Client: The target is the phosphohistidine phosphatase SixA from the Terrabacteria group: MRVYFLRHGKAEDRAEWQGRDADRPLTPEGEEIMRREAEALRAMGLAPDVIVTSPLARARRTAEIVADGLGLSGRLVEDDRLAPGFDLDRLEQVFASRAPGARTVLVVGHEPDFSETVSALIGGGDVVMKKGGLARVDVAAPAAGGGRLEWLLTPALLGGR

The starting nanobody, numbered sequentially along its chain, is: QVQLVESGGGSVQAGGSLRLSCAASGSINNFYVAGWFRQAPGKEREGVAALSLVTDSTYYANSVKGRFTVSLDNAKNTVYLQMNSLKPEDTALYYCAAGYYYGPRDLRESDYNYWGQGTQVTVSA

In silico complex, binder last:
Amino acid sequence: MRVYFLRHGKAEDRAEWQGRDADRPLTPEGEEIMRREAEALRAMGLAPDVIVTSPLARARRTAEIVADGLGLSGRLVEDDRLAPGFDLDRLEQVFASRAPGARTVLVVGHEPDFSETVSALIGGGDVVMKKGGLARVDVAAPAAGGGRLEWLLTPALLGGR
Amino acid sequence: QVQLVESGGGSVQAGGSLRLSCAASGSINNFYVAGWFRQAPGKEREGVAALSLVTDSTYYANSVKGRFTVSLDNAKNTVYLQMNSLKPEDTALYYCAAGYYYGPRDLRESDYNYWGQGTQVTVSA
């Protein structure tokens, strides 16, 4: 299975946010960067069979922008297993629940969960995922050492900024 | 630091009701989950109910579905567990918990970072 791990875009500063952290939104700059990234992903021909997002506002909005830019909004679903606390066990559960028989999956979520999960899939190493960063991992098994990192990209490299 | 303090425990006859309260000493806005666990004598602690602070959805162990209701009063910074149609097997020490790891549907202890001291519920036949 080809898996794309997308870290949510730039969000409002947690220290200045007054409400629930789950509701903390993308900044206007964060939204614009993700729109440019979605255009680049469309130009690359990225077309996941399913897009699964964390329900946190910043992740959901990132997923909405990307799905819309890809013309794939009908493939977007929420799954609360992608919220903070996500790991390899939850990845397996997400695949079984949301992506049965899928060849390509895009998941949208959070740090440090995504870098730790990618690291576990590839047998270790220090993986850095920036906000809006995107990793492609070819997953033979959702277990430690069960994947291969094909590439890891930042929004700057994707959108030319 | 956040401290959680349970109250409302006690003794009740089977078929009765109790309402547990869990007051937090600090804001729970940074948490993604709040919930209730229980430990009967000689048993491992088990999940009872959880409330997602992300989606506002609630989750229950099968043994309590339809009888127990978890809720939150944001203004009072307090989580509640309404327990109806109580049975002797509900006898346990009940703990309030909150966490910044998300996993309310799993009712997993490892998703909870802050724990109360517990309040005793005893249900007699």
């Amino acid at each position: 299975m080809r898996v794309y791990f997308l870290r949510h875009g730039k969000a409002e500063d947690r220290a200045e946010w007054q409400g629930r952290d789950a509701d903390r939104p993308l900044t206007p700059e964060g939204e614009e960067i993700m729109r440019r990234e979605a255009e680049a992903l469309r130009a690359m021909g990225l077309a996941p069979d399913v897009i699964v997002t964390s329900p946190l506002a910043r992740a959901r909005r990132t997923a909405e922008i990307v799905a819309d830019g890809l013309g794939l909004s009908g493939r977007l679903v929420e799954d609360d297993r992608l919220a903070p606390g996500f790991d390899l066990d939850r990845l397996e559960q997400v695949f079984a629940s949301r992506a049965p028989g899928a060849r390509t999956v895009l998941v949208v979520g959070h740090e440090p969960d995504f870098s730790e999960t990618v690291s576990a899939l590839i047998g270790g190493g220090d993986v850095v995922m920036k906000k809006g960063g995107l990793a492609r991992v070819d997953v033979a098994a959702p277990a430690a050492g069960g994947g291969r990192l094909e590439w890891l990209l930042t929004p700057a490299l994707l959108g030319g900024r | 630091q956040v401290q959680l303090v349970e109250s409302g425990g006690g003794s009740v006859q089977a078929g009765g009701s109790l309402r547990l309260s869990c007051a937090a000493s600090g804001s729970i806005n940074n948490f993604y989950v709040a919930g209730w666990f229980r430990q009967a004598p000689g048993k491992e602690r088990e999940g009872v109910a959880a409330l997602s602070l992300v989606t506002d959805s609630t989750y229950y162990a099968n043994s309590v579905k339809g009888r127990f209701t978890v809720s939150l009063d944001n203004a009072k910074n307090t989580v509640y567990l309404q327990m109806n149609s109580l049975k002797p097997e509900d006898t346990a020490l009940y703990y309030c918990a909150a966490g910044y790891y998300y996993g309310p549907r799993d009712l997993r202890e490892s998703d909870y970072n802050y724990w109360g001291q517990g309040t005793q519920v005893t249900v007699s036949a």

Consultant: All structures and binding outcomes here are computed predictions; none is a measurement.

Client: Up, down or flat: binding after N29Q+L53V+Y101F+D106N?

Consultant: Far down, by prediction. In the starting binder, N29 of CDR1 rests on target G19 and R20, the backbone of CDR2's L53 hydrogen-bonds to target R20, and CDR3's Y101 and D106 meet target G85 and R90. The mutant has no reliable pose. Losing the D106 salt bridge may matter, but no mutation can be singled out.

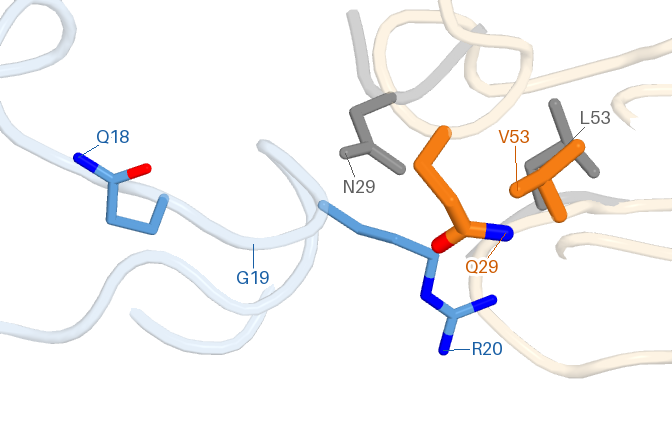
N29Q and L53V overlaid on the earlier pose near target Q18, G19 and R20, with old side chains gray, new ones orange and target residues blue. Dashes in these pictures mark polar contacts in a single prediction; the text goes by what most predictions agree on, which may be fewer bonds.

Client: Which way does Y102E shift affinity?

Consultant: Sharply downward, the prediction says. Binder Y102 in CDR3 hydrogen-bonds to target D80, lies against D80 and A83, and uses its backbone to bond with P84 and R90. Glutamate leaves no convincing pose, perhaps because its negative charge repels target D80.

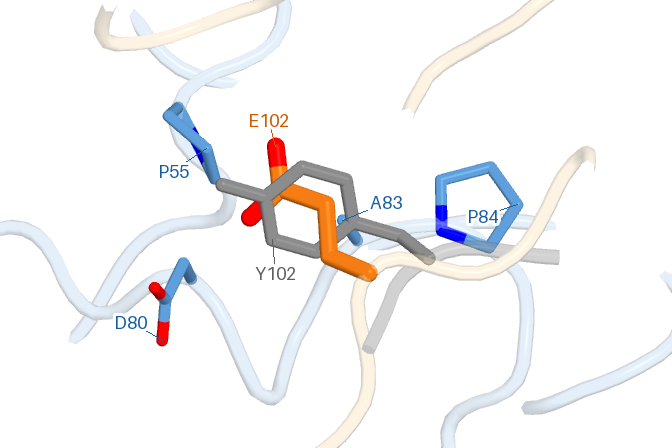
Y102E with target P55, D80, A83 and P84.

Client: True or false: with N29K+Y32F+L53I+Y59T, the binder falls short of the parent sequence.

Consultant: True; predicted binding is far weaker. Binder Y32 in CDR1 and Y59 in CDR2 hydrogen-bond to target D21 and D80, respectively. Phenylalanine lacks the hydroxyl, and threonine probably lacks the reach. With no trustworthy pose and two other mutations present, the cause stays open.

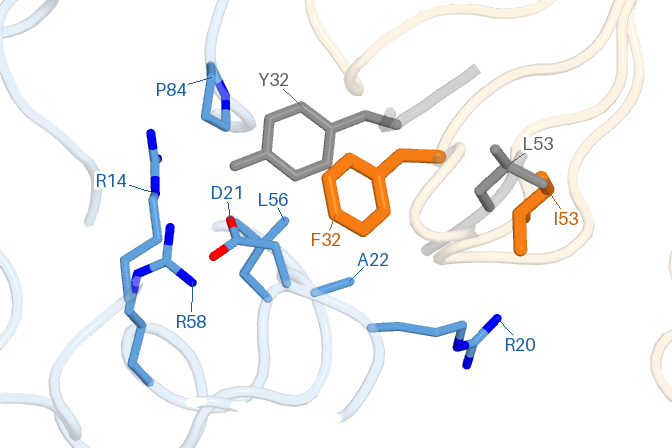
Y32F and L53I with target R14, R20, D21, A22, L56, R58 and P84.

Client: If I skip Y101S, do I miss a better binder?

Consultant: Yes, it is predicted to bind better and becomes the parent sequence. The tyrosine leans on target G85, whereas serine only grazes P84 and G85. Contacts don't explain the gain, though the ring seems dispensable.

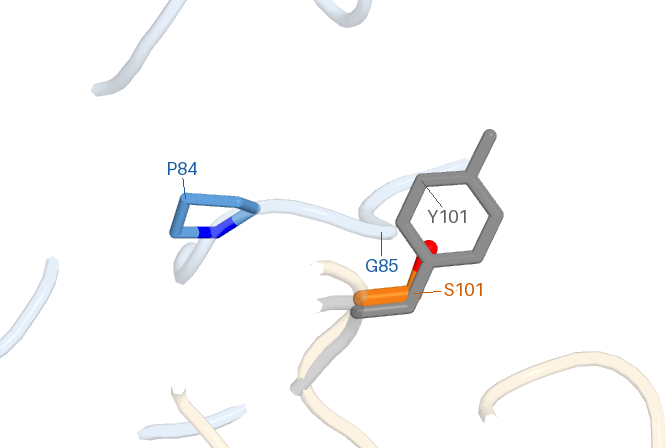
Y101S beside target P84 and G85.

Client: Is binding up, down or flat after Y32W+Y59F?

Consultant: Predicted to be far down, with no dependable pose. Binder Y32 nestles against target D21, L56 and P84, where tryptophan may be too bulky. The mutations also remove the hydroxyls bonding to target D21 and D80, so either could be responsible.

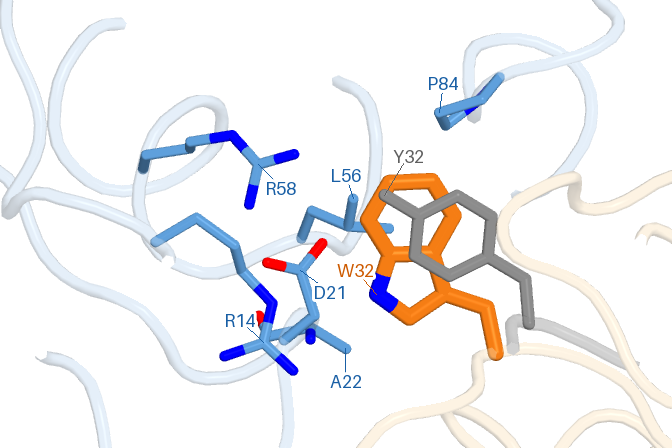
Y32W among target R14, D21, A22, L56, R58 and P84.

Client: Predict the direction for Y102S.

Consultant: Neither; affinity is likely about unchanged, and the parent sequence stays. Serine gives up the contacts with target D80, A83 and R90 but keeps the backbone bond to P84, which binder S101 now also engages. Given the glutamate result, this position appears to tolerate losing its ring better than gaining negative charge.

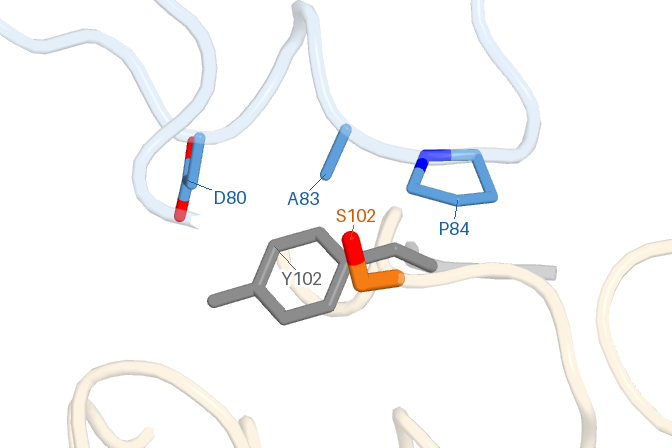
Y102S with target D80, A83 and P84.

Client: True or false: Y100K+Y102S+R105G+S110K weakens binding.

Consultant: False; predicted binding improves, and all four CDR3 mutations carry forward. Binder K110 forms a salt bridge with target D87, where serine had no lasting contact. G105 sheds arginine's bridge to target D80, but also its proximity to the positive R81 and R98. Binder T55 gains a hydrogen bond to D80, S102 keeps the backbone bonds, and position 100 still just brushes target P84. Better charge matching is plausible, though the credit belongs to the group.

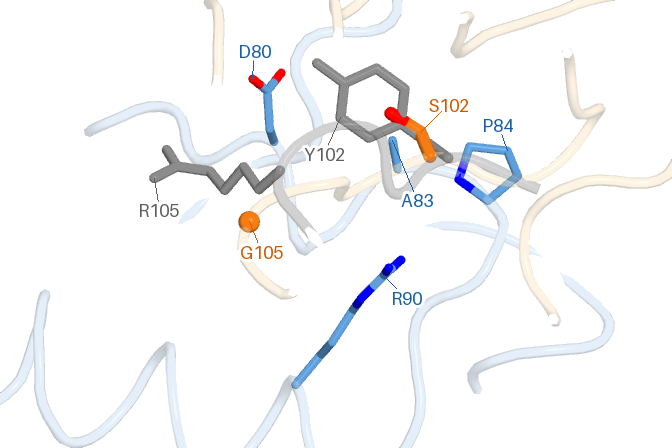
Y102S and R105G with target D80, A83, P84 and R90.

Client: Would dropping D106H cost me a better binder?

Consultant: No, predicted binding declines. Binder D106 forms a salt bridge with target R90, while histidine merely skims target D80. An acid seems to suit this spot.

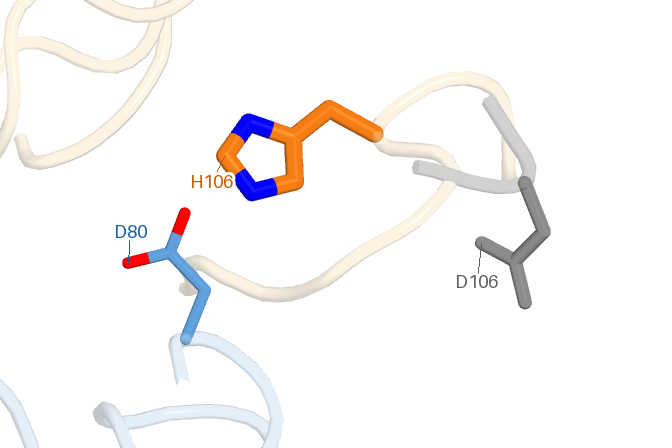
D106H near target D80, with the old binder overlaid on the new pose.

Client: Up, down or flat for R108A?

Consultant: Down, as modelled. Binder R108 in CDR3 bridges to target D87, hydrogen-bonds to the G85 backbone and lies against R90. Alanine holds none of these, and binder K110 loses its own bridge to D87. The arginine's contacts apparently outweigh any repulsion from target R90.

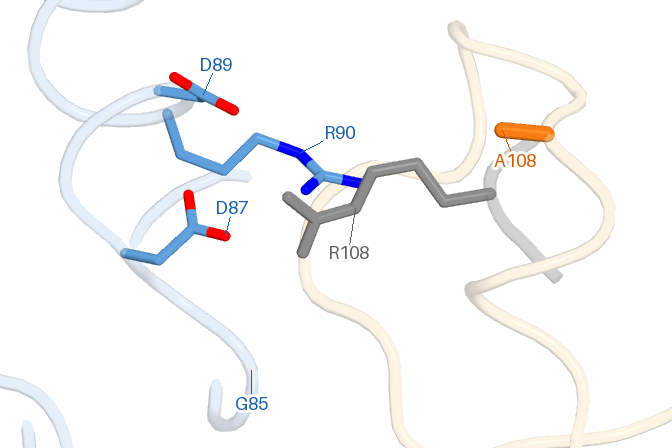
R108A with target G85, D87, D89 and R90.

Client: Where does N30D+S57R move affinity?

Consultant: Upward, by prediction, making this the parent sequence. Both original residues make only faint contact. Now CDR1's D30 forms a salt bridge with target R14, despite the nearby negative D21, and CDR2's R57 reaches target E78 and D80. Both supply complementary charge, but their shares cannot be separated.

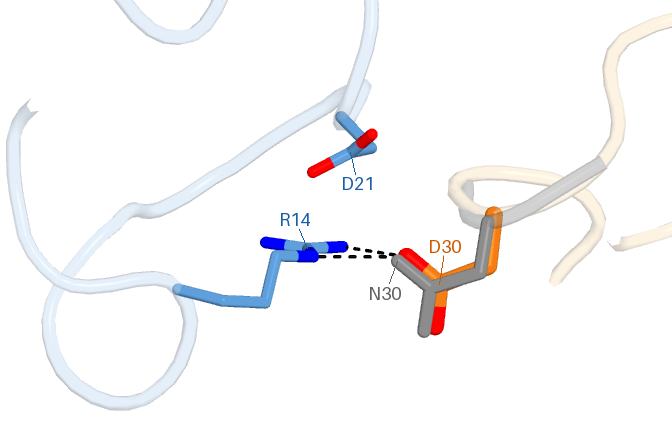
N30D between target R14 and D21.

Client: True or false: with Y32I, the binder no longer matches the parent sequence.

Consultant: True; it is expected to bind less well. Isoleucine retains contact with target P84 but loses the packing against D21 and L56 and the hydrogen bond to D21. Binder D106 also lets go of target Q93. Hydrophobic bulk alone seems a poor substitute for tyrosine's ring and hydroxyl.

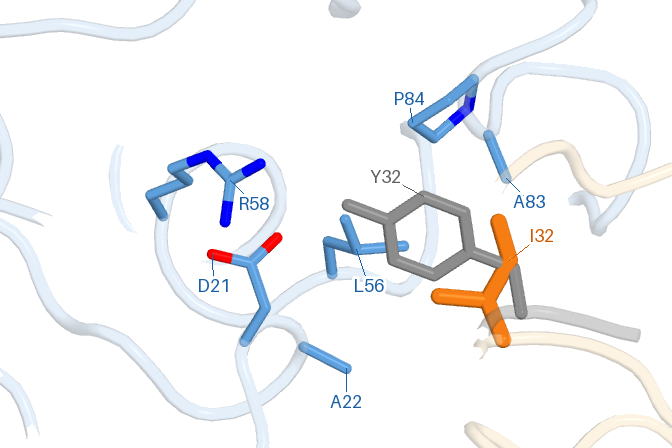
Y32I among target D21, A22, L56, R58, A83 and P84.

Client: Do I lose a better binder by leaving out S52P?

Consultant: No, predicted binding falls steeply. Either residue at this CDR2 position hardly meets target D80, but binder T55 loses its hydrogen bond to D80 and R57 its bridge to target E78. Proline's constrained backbone may reshape the loop that positions them.

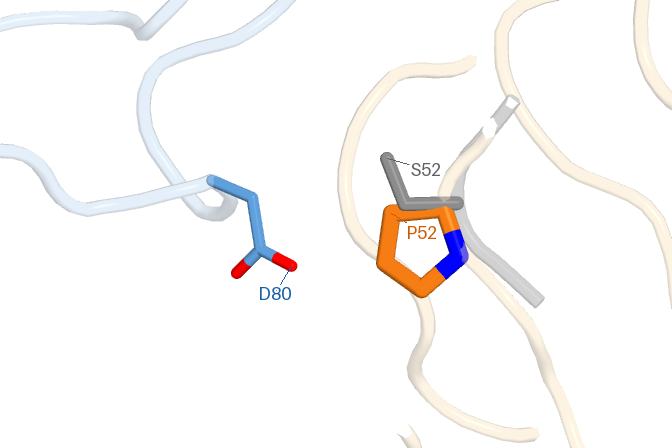
S52P near target D80.

Client: Does binding go up, down or stay flat with P104S?

Consultant: Up, in the prediction, so it joins the parent sequence. The CDR3 proline sits against target D80, with a backbone bond to R90; serine rests on target R81 instead. Binder G103 loses its bond to R90, while S102 gains packing on target A83 and Y32 on target A22. A more flexible loop may settle better.

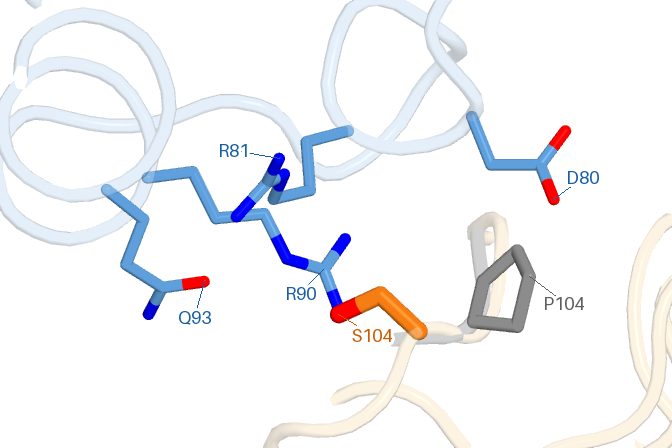
P104S with target D80, R81, R90 and Q93.

Client: Which direction does affinity take with R57S+S101V+G103S+S104P?

Consultant: Steeply downward, as computed. Reverting binder positions 57 and 104 removes the bridges to target E78 and D80 and the contact with R81, and S102 leaves target A83. V101 packs more closely on target P84 and G85, while S103 scarcely reaches target R90. The reversions are plausible causes, but neither is isolated.

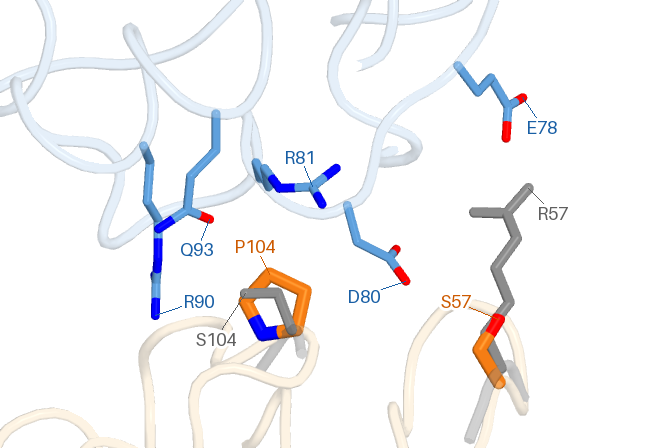
S104P and R57S with target E78, D80, R81, R90 and Q93.

Client: True or false: D111N binds less well than the parent sequence.

Consultant: True, and the predicted loss is large. Binder D111 in CDR3 forms a salt bridge with target R90, which neutral asparagine only grazes. Hydrogen bonds from binder S102, D106 and R108 to target R90, Q93 and G85 also vanish, despite some new contacts. The charge probably anchors the wider loop.

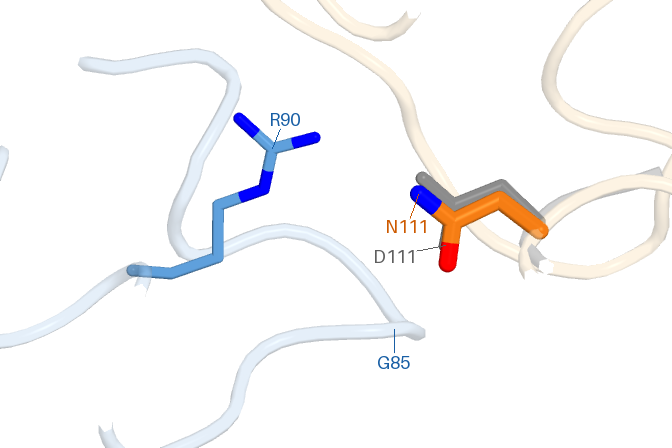
D111N with target G85 and R90.

Client: Which design comes out best, and what does this target want?

Consultant: The best carries N30D+S57R+Y100K+Y101S+Y102S+P104S+R105G+S110K, with a confidently modelled interface and far better predicted binding than the start: QVQLVESGGGSVQAGGSLRLSCAASGSINDFYVAGWFRQAPGKEREGVAALSLVTDRTYYANSVKGRFTVSLDNAKNTVYLQMNSLKPEDTALYYCAAGKSSGSGDLREKDYNYWGQGTQVTVSA

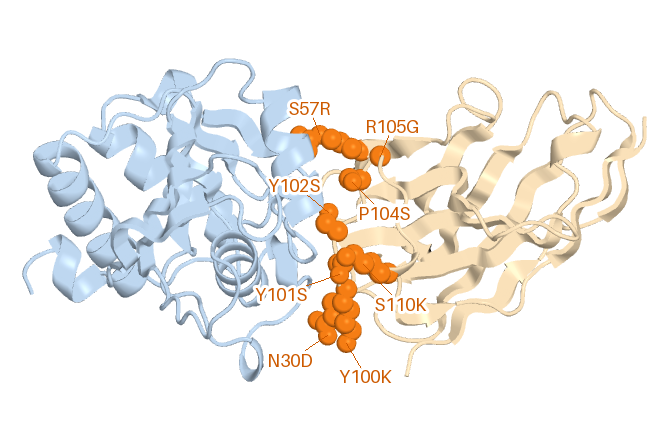
The final complex, with the target pale blue, the binder pale orange and side chains differing from the start as orange spheres.

The predictions favor matched charges: binder acids at 106 and 111 for target R90, and R108 and K110 for target D87. D30 facing target R14 and R57 facing target E78 and D80 are supported as a pair.

They also favor tyrosine at binder position 32, against target D21, A22, L56 and P84. Binder V54 supplies hydrophobic packing on target A22, P55 and L56, and the T55 and Y59 hydroxyls bond to target D80, though none of these is mutated alone. Serine suits binder positions 101, 102 and 104, with 102 bonding largely through its backbone.

They disfavor glutamate at binder position 102, proline at 52, isoleucine at 32, and removing the charge at 106, 108 or 111.